# Mutating a nanobody against the thioesterase THEM4

Target, acyl-coenzyme A thioesterase THEM4: MENPFGFQVKPEIKNGGEFVYIECTPAEHLQGWANILHGGILSTLLDEAITYVGISTFNQPAVTAQLEVRFRNPAPTCVKLHVCAERIKVSKRLVEAKAAVTLGDGTLIATGTGKVMPVSESFAPKSP

Starting nanobody (VHH): QVQLVESGGGLVQAGGSLRLSCAASRSMDNIFVIGWYRQAPGKQRELVADITDGGNTDYADSVKGRFTIARDNAKNTAYLQMNSLKPEDTAVYYCNALEAGSDAKALWGQGTQVTVSS

Predicted starting complex, target first:
């Protein structure tokens, strides 16, 4: 089942989850204030990229257990965003990662840090 | 530090073709997105085309069907084939790349002039 907030993006993953890239052009209806992308959407994009670092590293379902977000600049709706995440630390049951959302010209929109944990089969969403 | 060097610009008659190259100083394996922006006098810089490491391409509407972007990671080079050139394509073309990493740092070439005469 696809995430209804997942923007239907396909991540590009390098080196077993060391780096994750997502691009997305959020639609107009995702604005929070007059053509400005809702901060919750930016947080979701950061979370998606960080979670994929963990999923790829553990090679199994994983969830972000902690996410810290900092908003740097407003982003307009209907503009392509670039989301890059980097694996920072790996331990037995925890991956730490950082991510950033930018415009194509390099304008920094938001940053995030997160801690990702594997999900046991009893907690994972059932596949359709 | 990766550096980008553009080449292939110049003067061409309307209807002609040019091929731009962008050479990366190090392996492109860590470049998620590479492409071109252009800036004409008095206008804002605009995306022309880019291509991801996975091969996903994006083109400005004004160049679709006329321009083709490709990347060759083995040669650390990206190419922009520009066909059916028009005077409104006249601009400085800048190679642009997004390196892997949480900083999402954009890298820029020095630019190459493309001039299309009528």
């Amino acid at each position: 089942m696809e995430n209804p907030f997942g923007f239907q993006v396909k991540p590009e993953i390098k080196n077993g989850g060391e780096f994750v890239y997502i691009e997305c052009t959020p639609a107009e209806h995702l604005q929070g204030w007059a053509n400005i992308l809702h901060g919750g959407i930016l947080s979701t994009l950061l979370d998606e990229a960080i979670t994929y670092v963990g999923i790829s590293t553990f090679n199994q379902p994983a969830v972000t257990a902690q996410l810290e977000v900092r908003f740097r600049n407003p982003a307009p709706t209907c503009v392509k965003l670039h989301v890059c995440a980097e694996r920072i630390k790996v331990s037995k049951r925890l991956v730490e990662a950082k991510a950033a959302v930018t415009l194509g010209d390099g304008t920094l929109i938001a940053t995030g840090t997160g801690k990702v944990m594997p999900v046991s089969e009893s907690f994972a969403p059932k596949s359709p | 530090q990766v550096q980008l060097v553009e080449s292939g610009g110049g003067l061409v008659q309307a209807g002609g073709s040019l091929r731009l190259s962008c050479a990366a100083s190090r392996s492109m394996d860590n470049i998620f997105v590479i492409g071109w922006y252009r800036q004409a006098p008095g206008k804002q810089r605009e995306l022309v085309a880019d291509i991801t490491d996975g091969g996903n391409t994006d083109y400005a509407d004004s160049v679709k069907g006329r321009f083709t972007i490709a990347r060759d990671n083995a040669k650390n080079t990206a190419y922009l084939q520009m066909n059916s050139l028009k005077p409104e394509d006249t601009a400085v073309y800048y190679c642009n790349a997004l390196e892997a990493g949480s900083d999402a740092k954009a890298l820029w070439g020095q630019g190459t002039q493309v001039t299309v005469s009528s």

Residues are numbered sequentially along each chain, not by an antibody scheme. Every structure and binding outcome here is a computed prediction, with no experimental measurement behind it.

The site lies mostly on strands of the target. F19, Y21, H82 and C84 offer surface to pack against, accompanied by the charged E12, K14, E23, E86 and K98. Target loops contribute K80 and the stretch from G104 to G106.

In the starting binder, F32 of CDR1 lies against target K14, F19, V20 and Y21. CDR2 makes polar contacts with target E12, K14, E23 and K80, while CDR3 reaches across C84 to E86 and K98. The binder's framework residues Y37 and W108 rest on target G104 and D105, respectively. Each design is made from, and compared with, the best so far, called the incumbent. All mutations are in the binder.

## Design 1: V33D/G101N/S102L

V33D/G101N/S102L is predicted to weaken binding greatly. In the incumbent, binder V33 sits against target Y21, G101 makes little contact, and S102 hydrogen-bonds to target E86. The mutant has no reliable pose, so its contacts are unknown. Burying an aspartate against an aromatic ring is a plausible cost, but either CDR3 mutation could also contribute. The starting design stays.

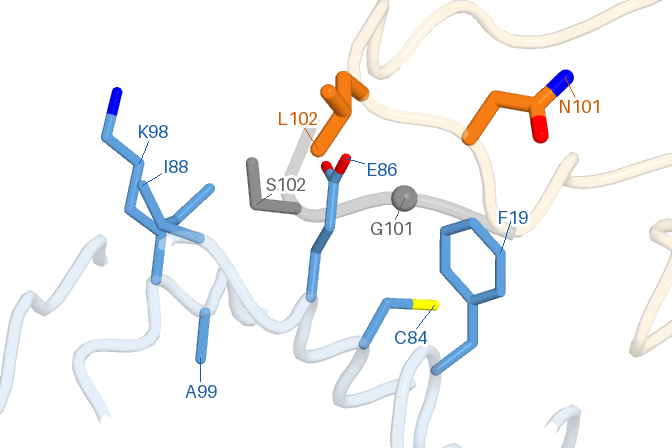
G101N and S102L laid onto the incumbent's pose, with old side chains gray, new ones orange, and target residues including F19, C84, E86 and K98 blue. In every panel, a dashed line is a polar contact in that particular model; the description keeps to bonds found in a majority of the models.

## Design 2: F32W

The calculation favors F32W, which becomes the incumbent. This CDR1 tryptophan keeps the phenylalanine's contacts with target K14, F19, V20 and Y21 and extends to E12 and I13. The larger indole ring probably helps by covering more of the strand surface while preserving the aromatic packing already there.

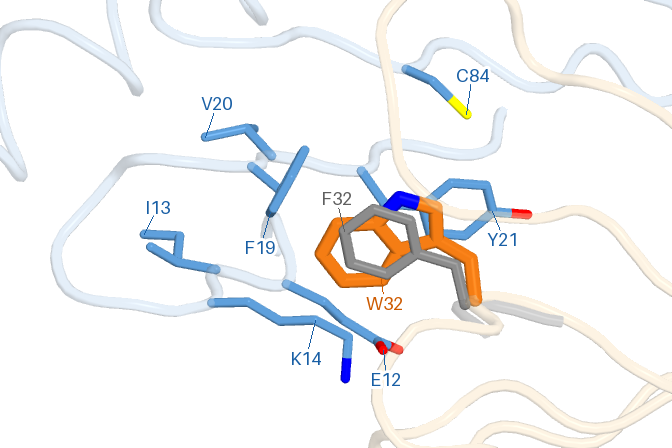
F32W among target E12, I13, K14, F19, V20 and Y21.

## Design 3: W32M/T52F/L98N

With W32M/T52F/L98N, the modelled interface deteriorates sharply, and no dependable pose emerges. The binder gives up the broad ring of W32, the T52 hydroxyl that bonds to target E12, and the nonpolar side chain of L98 against target H82. Each CDR is altered at a contact point, so the damage cannot be assigned to any one mutation.

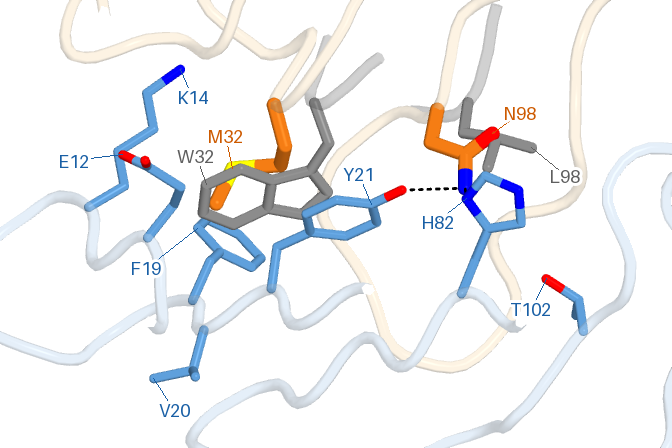
W32M and L98N with target K14, F19, Y21 and H82.

## Design 4: L98P/S102Y/A106M

L98P/S102Y/A106M, all in CDR3, is strongly disfavored by the calculation. Beforehand, L98 leans on target H82, S102 meets target E86 and K98, and A106 only grazes the target loop around D105. The mutant cannot be placed with confidence. Proline may distort CDR3, or the bulkier tyrosine and methionine may lack room, but neither idea is tested separately.

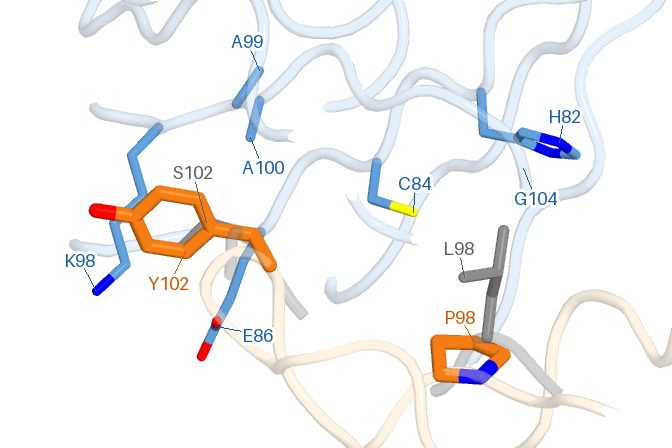
L98P and S102Y beside target H82, C84, E86 and K98.

## Design 5: S102V

S102V is predicted to strengthen binding and joins F32W in the incumbent. Valine retains the backbone hydrogen bond to target E86 and the contact with K98, and now also nestles against C84, A85, E86 and A99. A compact nonpolar side chain seems to fill this space better than serine does. Elsewhere, binder D103 gains a salt bridge to target K98, and binder D53 no longer sits close to the like-charged target E12.

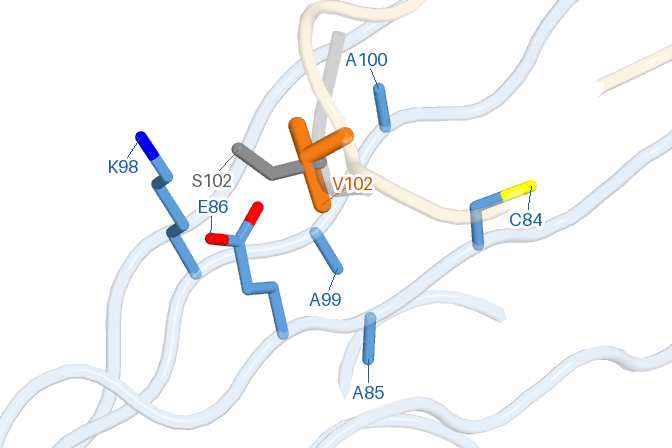
S102V among target C84, A85, E86, K98 and A99.

## Design 6: N96D

N96D is predicted to be damaging and is dropped. The asparagine, at the base of CDR3, only brushes target G104, and the aspartate has no consistent target contact. The contacts do not explain this result.

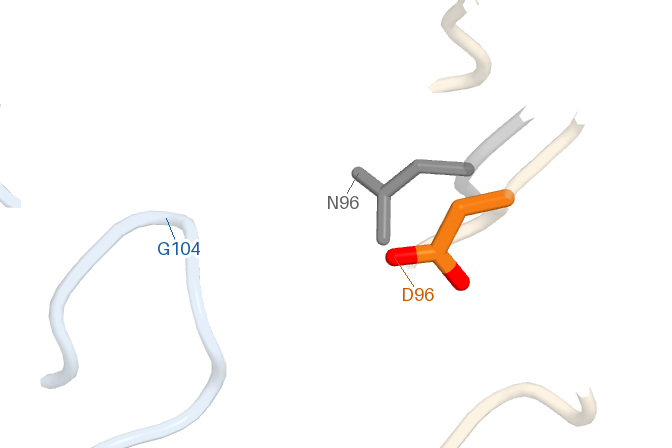
N96D and target G104.

## Design 7: D53F/N56Q/V102D

A large loss of predicted binding follows D53F/N56Q/V102D. In CDR2, F53 still touches target K14 but cannot form the aspartate's salt bridge, and Q56 loses the hydrogen bond to target E23. In CDR3, D102 pairs with target K98, but binder D103 loses its own bridge to that lysine, and most of the valine's packing disappears along with its backbone hydrogen bond. The new ion pair thus only replaces an old one, which probably leaves the other losses uncompensated.

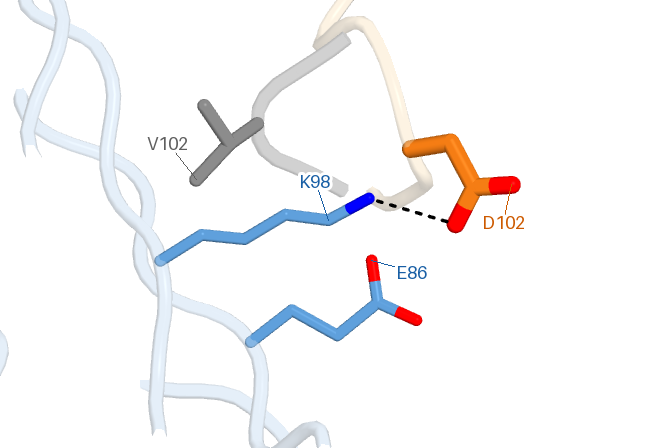
V102D near target E86 and K98, with the incumbent laid onto the new pose.

## Design 8: D53N/A100F/V102E

The calculation disfavors D53N/A100F/V102E. Binder F100 keeps contact with target F19 and adds C84, and a few contacts appear elsewhere, including with target G104. However, E102 hardly engages the surface that valine filled, N53 loses the salt bridge to target K14, and binder D103 loses its bridge to target K98. These losses presumably outweigh the gains, and the value of A100F alone remains unknown.

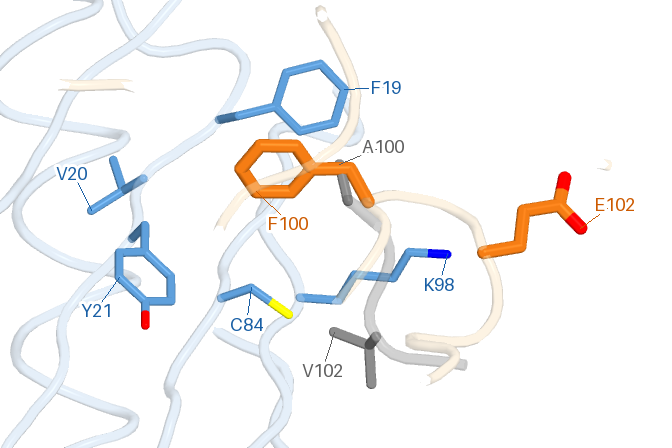
A100F and V102E near target F19, Y21, C84 and K98, with the incumbent laid onto the new pose.

## Design 9: L98Y

L98Y alone is predicted to be severely damaging. The tyrosine keeps contact with target H82, trades Y21 for C84 and T102, and hydrogen-bonds to that threonine. Locally this looks reasonable, but binder V102 loses both its packing and its backbone hydrogen bond with target E86, and binder W32 leaves target I13. The likely reading is that the larger ring makes room for itself by displacing more valuable contacts.

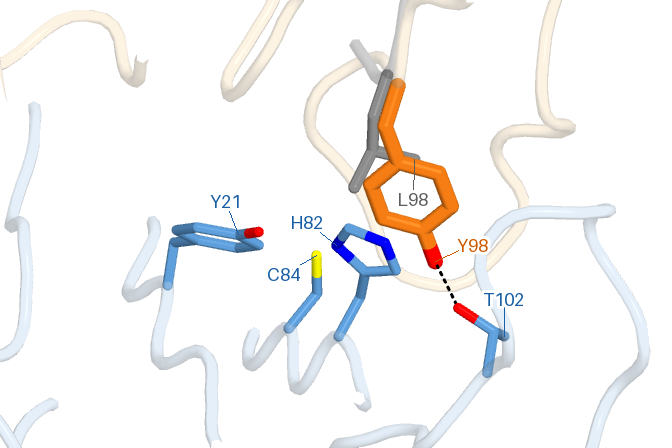
L98Y with target Y21, H82, C84 and T102.

## Design 10: T52D

Predicted binding falls steeply with T52D. Threonine at this CDR2 position hydrogen-bonds to target E12, whereas aspartate would replace that donor with a negative charge facing another carboxylate. Repulsion is a natural explanation, though the mutant gives no trustworthy pose in which to check it.

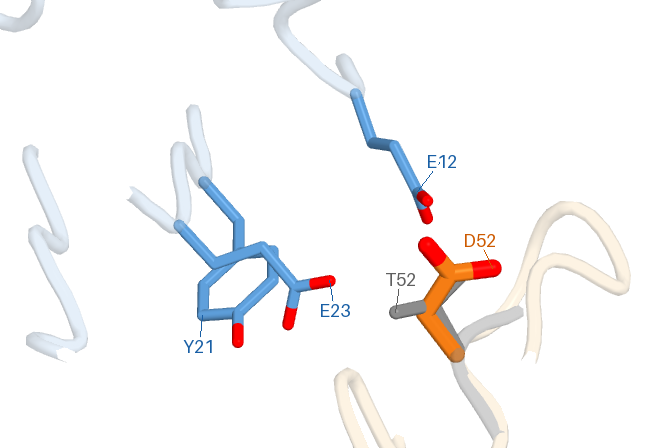
T52D laid onto the incumbent's pose beside target E12, Y21 and E23.

## Design 11: G54D

The modelled interface deteriorates with G54D. The glycine's backbone hydrogen bond to target E12 gives way to an aspartate pressed against that same acid. Binder T52 also loses its bond to target E12, and binder D53 now lies close to it. Added negative charge appears to upset the way CDR2 holds this glutamate. The incumbent remains F32W/S102V.

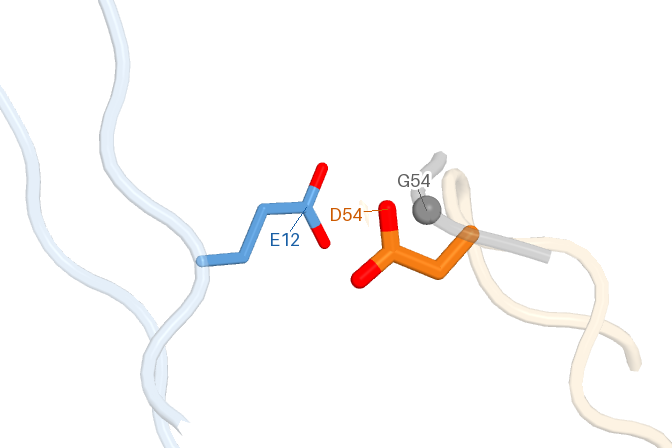
G54D next to target E12.

## Design 12: G54A/A100M/G101K

G54A/A100M/G101K is predicted to be advantageous, and all three mutations carry forward. Binder A54 keeps the backbone hydrogen bond to target E12 and adds packing without adding charge. M100 reaches target K14 as well as F19. K101, replacing a glycine that scarcely met the target, lies along F19 and forms a salt bridge with E86.

Elsewhere, binder W32 gains target C84 and binder N56 bonds to target E12. In exchange, binder D29 loses its backbone hydrogen bond to target K14, and binder D53 again approaches target E12. Each mutation has a plausible benefit, but the credit belongs to the set.

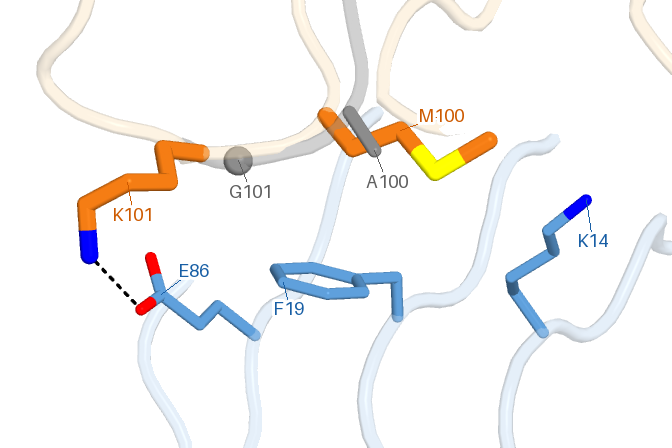
A100M and G101K with target K14, F19 and E86.

## Design 13: D29N

D29N leaves predicted binding about the same, so the incumbent stays. Both aspartate and asparagine at this CDR1 position only skim target K14, which suggests that the negative charge contributes little.

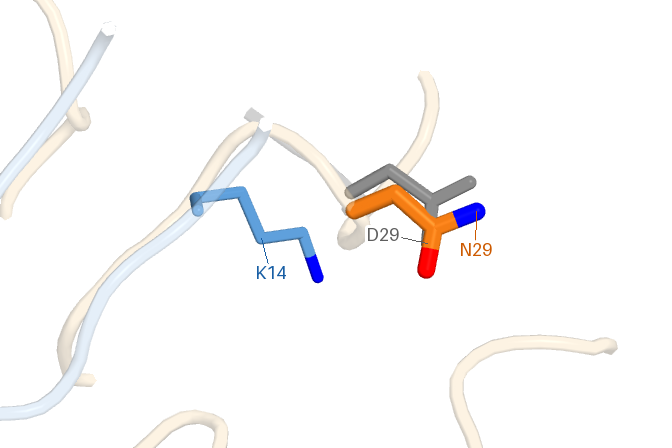
D29N near target K14.

## Design 14: D29K

The charge reversal D29K is predicted to be tolerated, without a gain, and is not kept. Lysine stays as marginal to target K14 as aspartate was, probably too loosely apposed for repulsion to matter. Binder L98 loses contact with target Y21 at no evident cost.

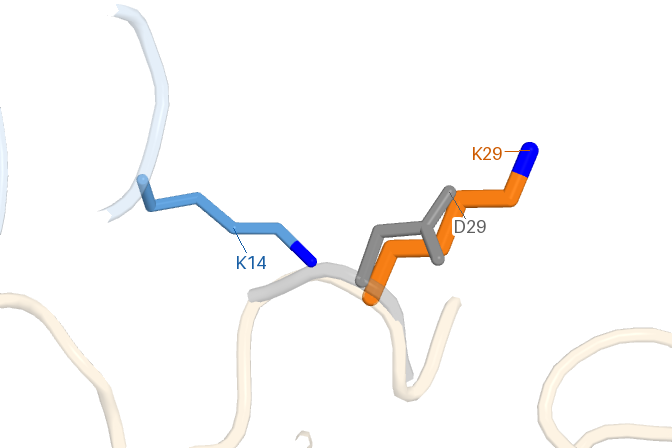
D29K and target K14.

## Design 15: D50T/D103F/A106S

D50T/D103F/A106S is predicted to weaken binding. T50 in CDR2 gives up the salt bridge to target K80. F103 in CDR3 exchanges its salt bridge with target K98 for packing against K98 and T111, while S106, like the alanine, barely reaches target D105 and G106. The lost ion pairs are the obvious suspects, although this design cannot distinguish between them.

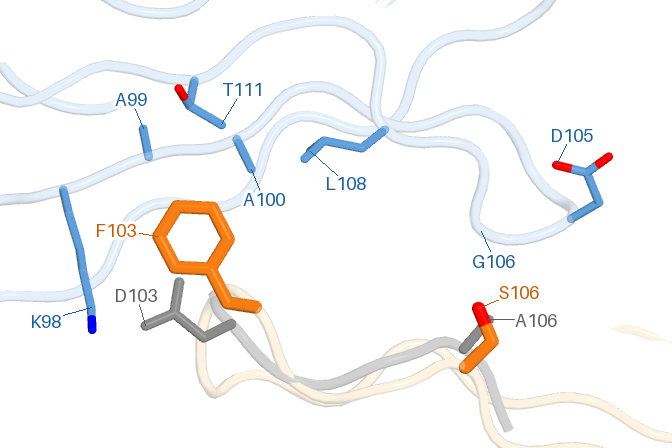
D103F and A106S with target K98, D105, G106 and T111.

## Design 16: D29Q

The calculation is essentially indifferent to D29Q, and D29 is retained. Glutamine makes the same glancing contact with target K14. Since acidic, neutral and basic side chains all fare alike, binder position 29 appears peripheral in this incumbent.

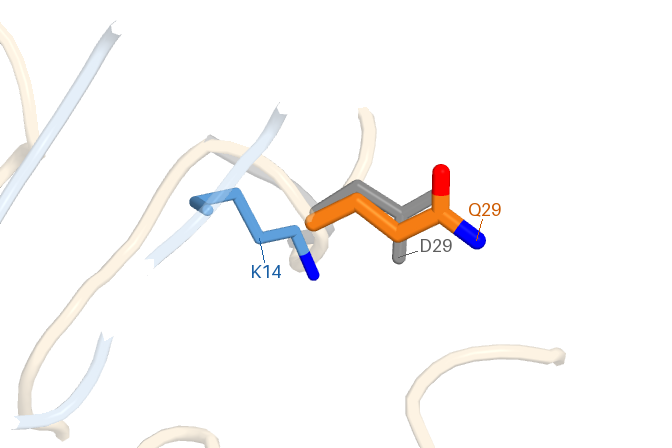
D29Q beside target K14.

## Design 17: T52S/M100A/V102S

T52S/M100A/V102S makes the modelled interface much worse. Binder S52 still hydrogen-bonds to target E12 but no longer packs against it, and binder A100 falls short of target K14. S102 adds a side-chain hydrogen bond to target E86 while surrendering most of the valine's packing. Binder K101, though unchanged, loses its hold on target F19 and E86. The mutated residues keep their hydrogen bonds, so lost packing is a likely cause, consistent with design 5.

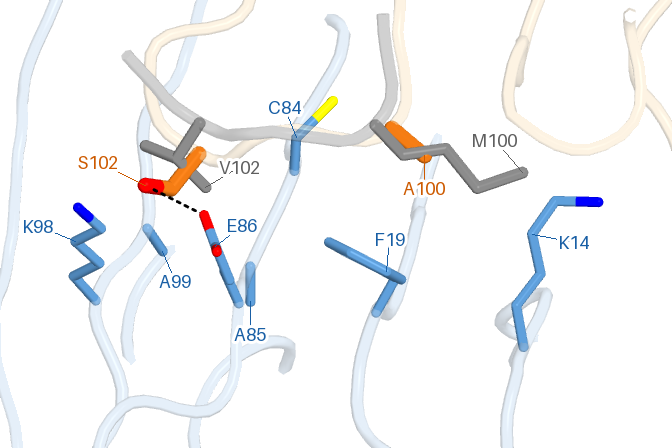
M100A and V102S with target K14, F19, C84, E86 and K98.

## Design 18: D103F

D103F by itself is predicted to be roughly neutral, and the incumbent stands. The salt bridge to target K98 is replaced by packing against target A100 and T111, apparently an even trade. This points to D50T as the likelier problem in design 15, although neither it nor A106S is tested alone.

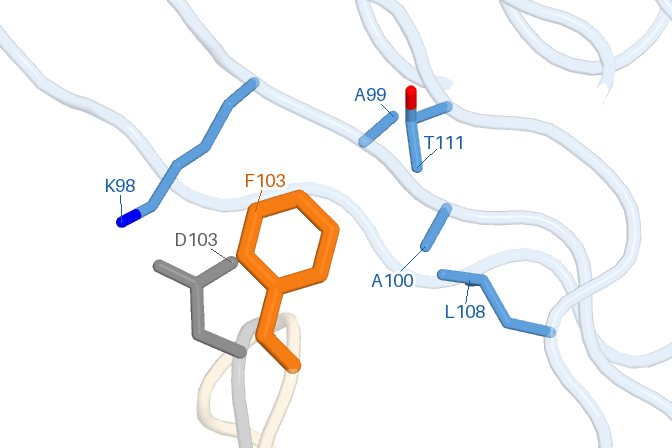
D103F among target K98, A100, L108 and T111.

## The resulting design: F32W/G54A/A100M/G101K/S102V

The best overall is design 12, which has a confidently modelled interface and is strongly favored over the start by the calculation.

Its sequence: QVQLVESGGGLVQAGGSLRLSCAASRSMDNIWVIGWYRQAPGKQRELVADITDAGNTDYADSVKGRFTIARDNAKNTAYLQMNSLKPEDTAVYYCNALEMKVDAKALWGQGTQVTVSS

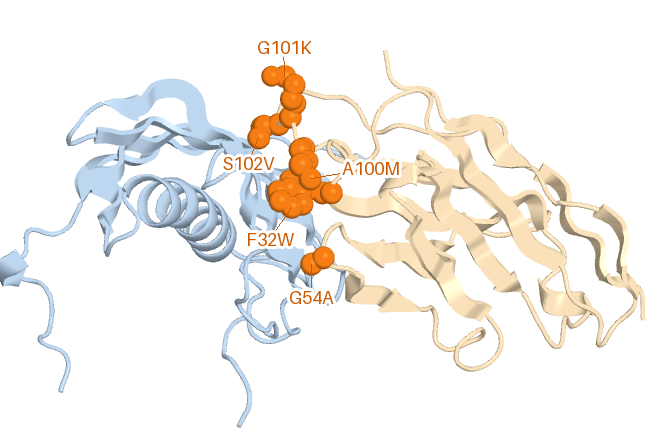
The whole final complex, with the target pale blue, the binder pale orange, and side chains that differ from the start as orange spheres.

## What this target wants from a binder

The predictions favor well-fitted nonpolar packing on the target's strands. The clearest evidence is for tryptophan at binder position 32, spanning target E12 to K14 and F19 to Y21, and valine at binder position 102, against target C84, E86 and K98. Larger or charged residues at 102 appear only in disfavored combinations. Binder position 98 strongly prefers leucine to tyrosine, so extra bulk is no general remedy. Binder M100 and K101, which cover target F19 and reach K14 and E86, are favored as a set with A54.

Around that packing, the predictions favor uncharged hydrogen-bond donors facing target E12, supplied by binder T52, N56 and the backbone at 54. Aspartate at 52 or 54 is best avoided. The favored model also keeps binder D50 and D58 paired with target K80, D53 paired with target K14, V33 against target Y21, and Y37 and W108 on the target's G104–D105 loop, though none is probed individually. There is more freedom at binder position 29, which accepts varied polar side chains, and at 103, where aspartate and phenylalanine are predicted to serve about equally well.